Side-chain recognition at the edge of an archaeal THUMP domain

A site built from β-strands and an adjoining helix presents a partner with mixed chemistry. Nonpolar side chains lie among charged groups and exposed backbone, and any polar group that is covered needs a replacement for the water it loses. This was the problem that an archaeal THUMP domain-containing protein posed to a three-helix minibinder of 67 residues. All structures and outcomes described here were computed predictions, with nothing measured in the laboratory.

Target: MNEFNLLVSSARGNEQEANSELRYLISELGDRSAETSYTPVSGLTVAKTSLDPLRVVRSLRATLKEKPWEFRYVLKVKPVQRVVPTEIEAIGNAVSEKSGAIKDGETFRVSIEKRRSDVSSKEVIDAIATKIPRKVDLRDPGKIVLVEIIGKVAGIAVIPPDGILGIEREKRSLVLQR

Starting binder: SENDANMTKEEQQLYLLVIALKKYKKLVEAGGSQEDRDEYANILKAGRDVFGDGPEMMDYIAEELAQ

Predicted structure:
Amino acid sequence: MNEFNLLVSSARGNEQEANSELRYLISELGDRSAETSYTPVSGLTVAKTSLDPLRVVRSLRATLKEKPWEFRYVLKVKPVQRVVPTEIEAIGNAVSEKSGAIKDGETFRVSIEKRRSDVSSKEVIDAIATKIPRKVDLRDPGKIVLVEIIGKVAGIAVIPPDGILGIEREKRSLVLQR
Amino acid sequence: SENDANMTKEEQQLYLLVIALKKYKKLVEAGGSQEDRDEYANILKAGRDVFGDGPEMMDYIAEELAQ
Repeated sequence: MNEFNLLVSSARGNEQEANSELRYLISELGDRSAETSYTPVSGLTVAKTSLDPLRVVRSLRATLKEKPWEFRYVLKVKPVQRVVPTEIEAIGNAVSEKSGAIKDGETFRVSIEKRRSDVSSKEVIDAIATKIPRKVDLRDPGKIVLVEIIGKVAGIAVIPPDGILGIEREKRSLVLQR
Repeated sequence: SENDANMTKEEQQLYLLVIALKKYKKLVEAGGSQEDRDEYANILKAGRDVFGDGPEMMDYIAEELAQ
């Protein structure tokens, strides 16, 4: 349940196909035992891989460039570095633990996606901002503090700006770069 | 904000900007350096560059800073 390190988006009703596709894609990266599961949210599933989730995103981006036809159901892949209860203090502590990835002189911004929770987004942002002794840059951040709330659990990651794989957006980018 | 149950991405960015502005406003009021004053102005300029300087957005920022 709380042991996922990838968050996967698909069209509603394609969750099973997206999970099967993701397991195949990750197996080609060297993890033949990745586990997938469902969430209460339509079009949103989770995975647990033995590989580093940020490295998975980068490797899948390379696969997408080489073999775009292999991505039929997965629409987005987000890395998750910690899973904690959806509580202000727990989220703030998890962000504090991962904030070392934001180097001296580097800027950040926050991205919150909230589903099936009444937790205050302002309070989440307050808790995050007080934990990070770095400057904010909304346009060109060095890192993004990702908070993915799914009911009673929250996935936390501190990622580079290209740390999320967006299949449709990146397929369009490939076409334009030819 | 109305209930802040679900903030859009734009609203999240504006609120983070307000937190940064409050930090430097407080530092300046406590006898802060010229560098603190310059950073406050830089953050406000960066906000206008990202969101424009339309009256509704500037009113939101002003209201939150007054809170």

Residues cited with numbers above 100 belong to the target, and the rest to the binder. At the start, the binder's N-terminal loop lay near K114 and K122, helix 1 spanned the strand around V110 and the helix around I125, and helix 2 ran past K135 to R139. Each trial was made from, and compared with, the best design so far, called the reference.

The first trial, D4N with L17Y, scored about level with the reference and was not kept. In the loop, aspartate had hydrogen-bonded to S120 and rested against K122, whereas asparagine held no steady contact. In helix 1, tyrosine met L138 as leucine had. A salt bridge from E64 to K122 also disappeared, at no evident net cost.

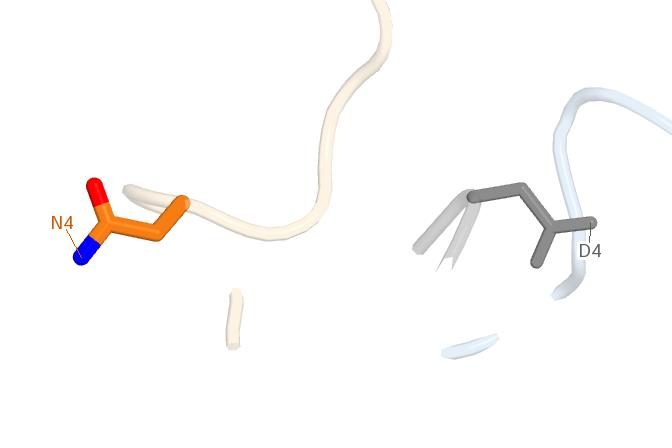
D4N is shown with the old side chain gray and the new one orange; target residues, blue in the close-ups, are here too distant to be drawn. In every panel, a dashed line is a polar contact in that particular model; the text counts only contacts that most of the models share.

A5W with E39Q scored below the reference. The backbone of loop residue A5 had bonded to K114, and E39 in helix 2 had formed a salt bridge with K135. The variant could not be placed reliably on the target, so either the added bulk or the missing charge may have been responsible.

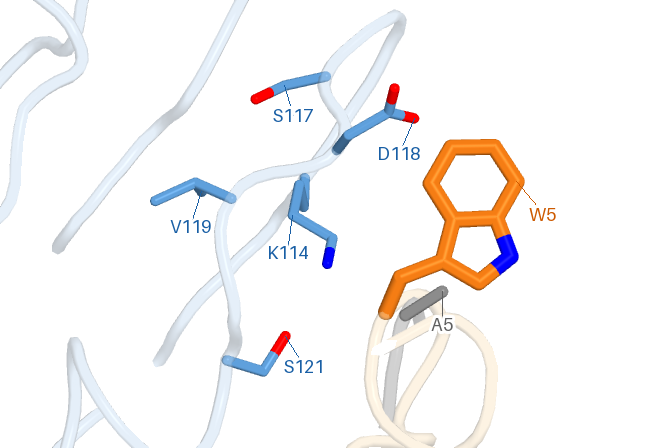
A5W is shown with target residues K114, S117, D118, V119 and S121.

Pairing I19F with E39R gave a predicted loss. I19, in helix 1, had fitted against I125, D126 and A129. Phenylalanine may have crowded that surface, and arginine may have been repelled by K135, but the model offered no dependable arrangement in which to check either idea.

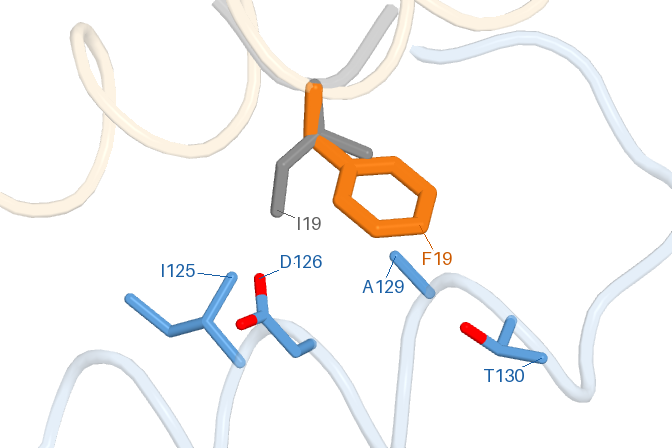
I19F is shown with target residues I125, D126, A129 and T130.

A5Q with L16R scored far below the reference. From helix 1, L16 had reached a largely nonpolar patch formed by R109, V110, I125 and V136. The variant's position was uncertain. Burying a charge in that patch would plausibly be costly, although the loop mutation was not tested separately.

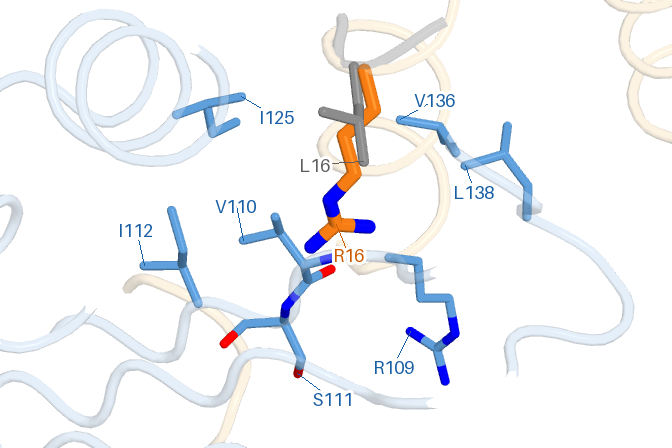
L16R is shown with nearby target residues, including V110, I125, V136 and L138.

Q13Y with V50W made little difference, and the reference stood. Tyrosine in helix 1 retained glutamine's contact with L138 and added packing and a hydrogen bond with R109. Tryptophan in helix 2 lay against R139, as valine had, while the backbone of D49 lost its bond to that arginine.

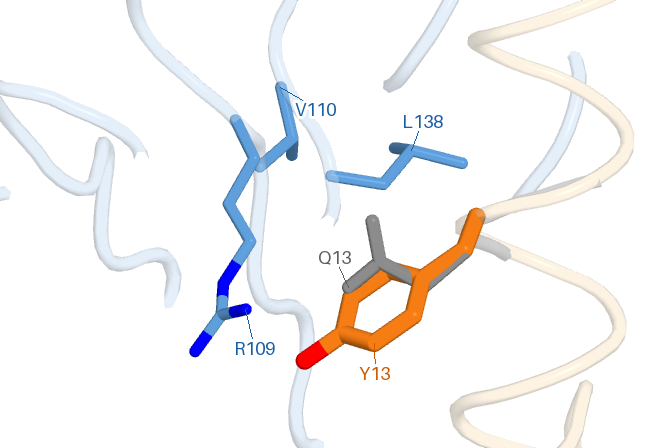
Q13Y is shown with target residues R109, V110 and L138.

D4M with L16Y brought a large predicted loss. Methionine could not reproduce aspartate's side-chain bond to S120, and tyrosine put a larger, polar-tipped ring where leucine had met V110 and I125. Without a trustworthy model of the complex, the cost could not be divided between them.

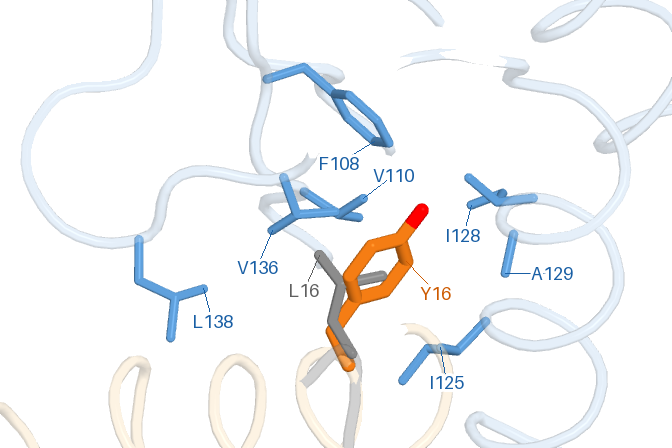
L16Y is shown with nearby target residues, including F108, V110, I125 and V136.

Y15F alone scored about the same as the reference and was set aside. This helix 1 ring stayed against K122 and I125 but, lacking its hydroxyl, lost the hydrogen bond and packing with D126. That bond apparently contributed little, perhaps because water could serve the aspartate equally well.

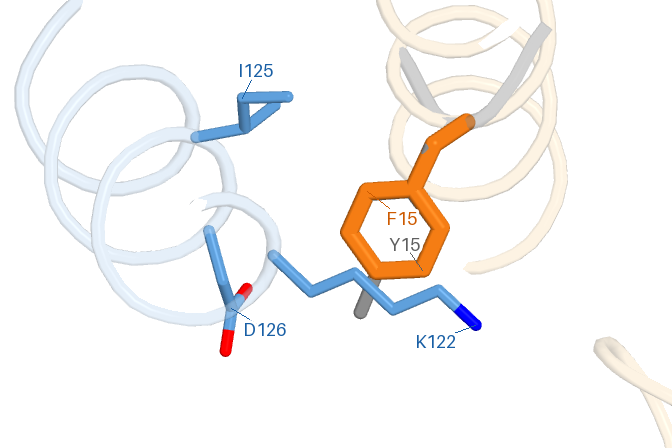
Y15F is shown with target residues K122, I125 and D126.

A46Q alone scored far above the reference and replaced it. Alanine at this helix 2 position had made no lasting contact, whereas glutamine reached across to hydrogen-bond with the backbone of V136 and L138. An amide can both donate and accept hydrogen bonds, which suits it to exposed backbone, and this pairing probably anchored helix 2.

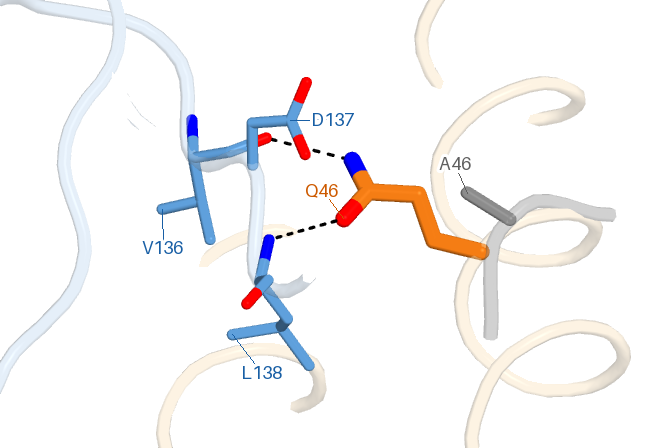
A46Q is shown with target residues V136, D137 and L138.

E2F with G54N produced a predicted gain, and both loop mutations were carried forward. Phenylalanine settled against K122, where glutamate had made no steady contact, while position 54 remained off the interface. D4 gained contacts with K122, including a bond to its backbone, and E64 lost its salt bridge. A better seated N-terminal loop was one possible cause, but neither mutation was isolated.

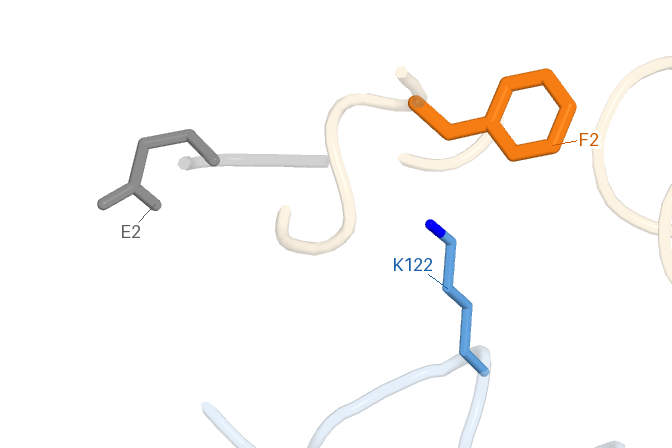
E2F is shown with target residue K122.

Q12L with D49Q scored below the reference. In helix 1, leucine still touched I125 but gave up glutamine's packing with I112 and its bond to that residue's backbone. In helix 2, Q49 merely leaned on R139, to which the D49 backbone had bonded. F2 and M7 also lost contacts, though Q13 gained a bond to the V110 backbone. Losing the amide at position 12 was a plausible cause, inseparable here from D49Q.

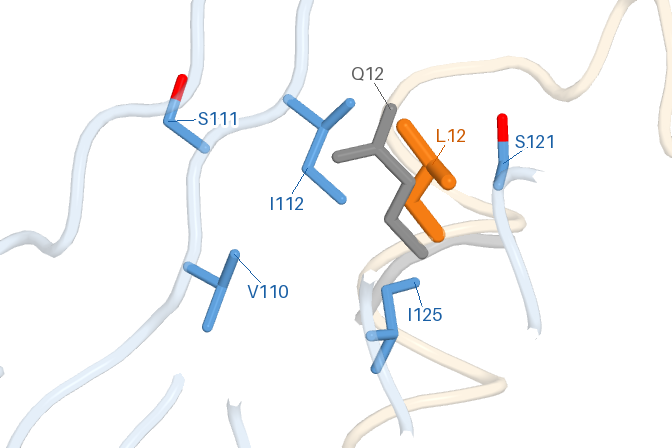
Q12L is shown with target residues V110, S111, I112, S121 and I125.

K9Q with I43L scored above the reference and took its place. In helix 1, glutamine preserved lysine's hydrogen bonds to S111 and the I112 backbone without the salt bridge to E113. In helix 2, L43 just grazed V136, where isoleucine had made no steady contact, and L16 gained contact with F108. Subtly better packing, or less positive charge near a site rich in lysine and arginine, might have helped.

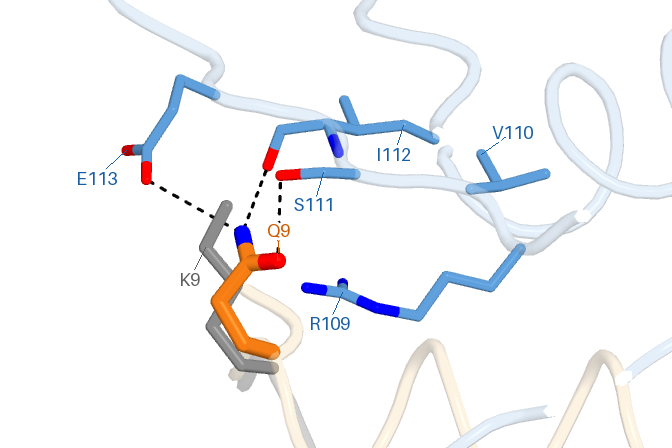
K9Q is shown with target residues R109 through E113.

For Q12E with L16Y, the result was a predicted loss. Glutamate remained against I112 and I125 but lost the backbone bond, as expected if that bond needed a donor. Tyrosine left R109 and reached I128 and A129, while A5, M7 and I19 each lost a contact. The ring may have displaced the binder slightly, although its share of the loss was unknown.

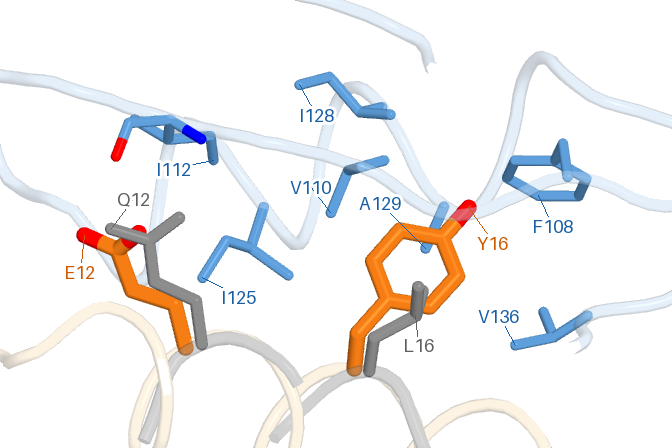
L16Y and Q12E are shown with target residues including F108, V110, I112, I125 and A129.

F2N with A5V was essentially neutral, and neither was retained. Asparagine gave up the ring's contact with K122, and valine only brushed K114 and S121, without alanine's backbone bond to K114. These loop contacts seemed dispensable, which cautioned against crediting the earlier gain to F2 alone.

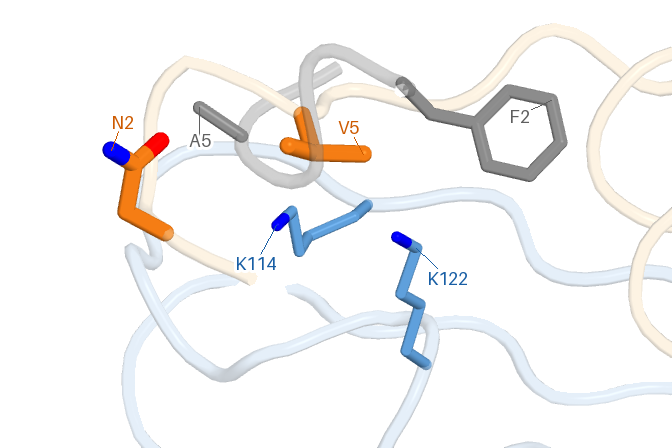
A5V and F2N are shown with target residues K114 and K122.

E39P by itself scored far below the reference. Proline still touched K135, as glutamate had, but the E35 salt bridge to K135 vanished, along with the contacts of L16 with F108 and I19 with A129. A new salt bridge from D49 to R139 did not compensate. Proline lacks the backbone NH used in helical hydrogen bonding, so it probably distorted helix 2 and disturbed the neighbouring helix.

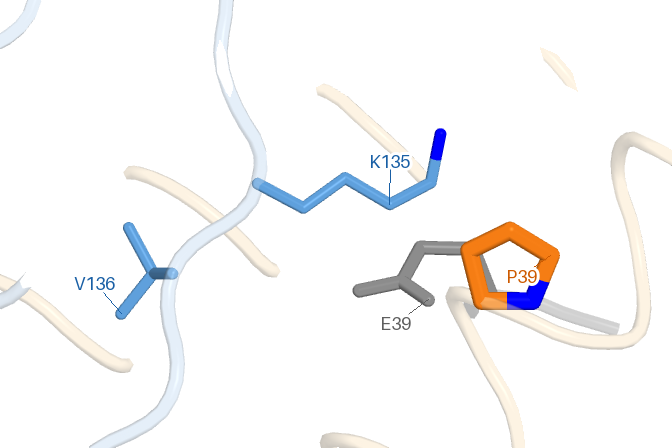
E39P is shown with target residues K135 and V136.

R37K with D59E left the prediction much as it was, and the reference was kept. These positions, in helices 2 and 3, had no steady target contact before or after, and both mutations conserved charge.

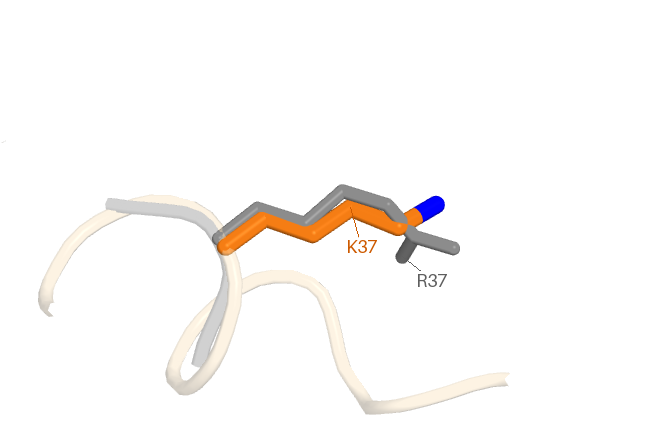
R37K is shown with no target residue near enough to be drawn.

F2E with D4Q scored on a par with the reference and was not adopted. Position 2 lost its contact with K122. Glutamine at position 4 kept a backbone bond to K114 but none of aspartate's contacts with S120, S121 and K122, and L16 drew away from F108. The contacts did not explain why so much could be shed so cheaply.

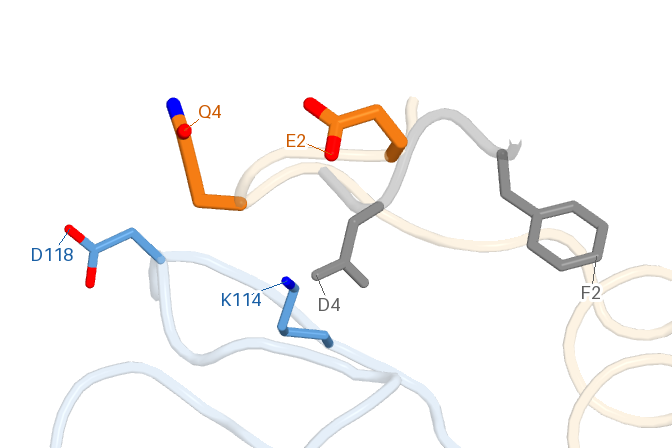
D4Q and F2E are shown with target residues K114 and D118.

The best design overall carried E2F, K9Q, I43L, A46Q and G54N. It scored far above the start, and its interface was predicted with confidence.

Final binder: SFNDANMTQEEQQLYLLVIALKKYKKLVEAGGSQEDRDEYANLLKQGRDVFGDNPEMMDYIAEELAQ

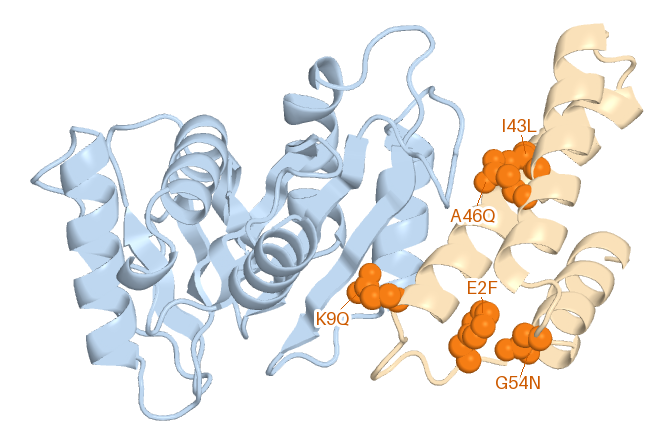
The final complex is shown with the target pale blue, the binder pale orange and the side chains that differ from the start as orange spheres.

Taken together, the predictions favored a binder that met the target's exposed backbone with glutamine amides and covered the adjacent nonpolar patch with aliphatic side chains. The clearest case was Q46, bonded to V136 and L138. Paired mutations also supported Q12 against I112, leucine at position 16 against V110, I125 and V136, and, more tentatively, Q9 beside S111 and I19 on the target helix. Either tyrosine or phenylalanine served at position 15.

The predictions disfavored proline at position 39 in helix 2, and glutamate remained the safest choice there, near K135. Arginine or tyrosine at position 16 and removal of the amide at position 12 appeared only in variants that scored below their reference, always beside a second mutation. Several N-terminal loop contacts could be given up with little effect, and larger rings at positions 13 and 50 together brought no predicted gain.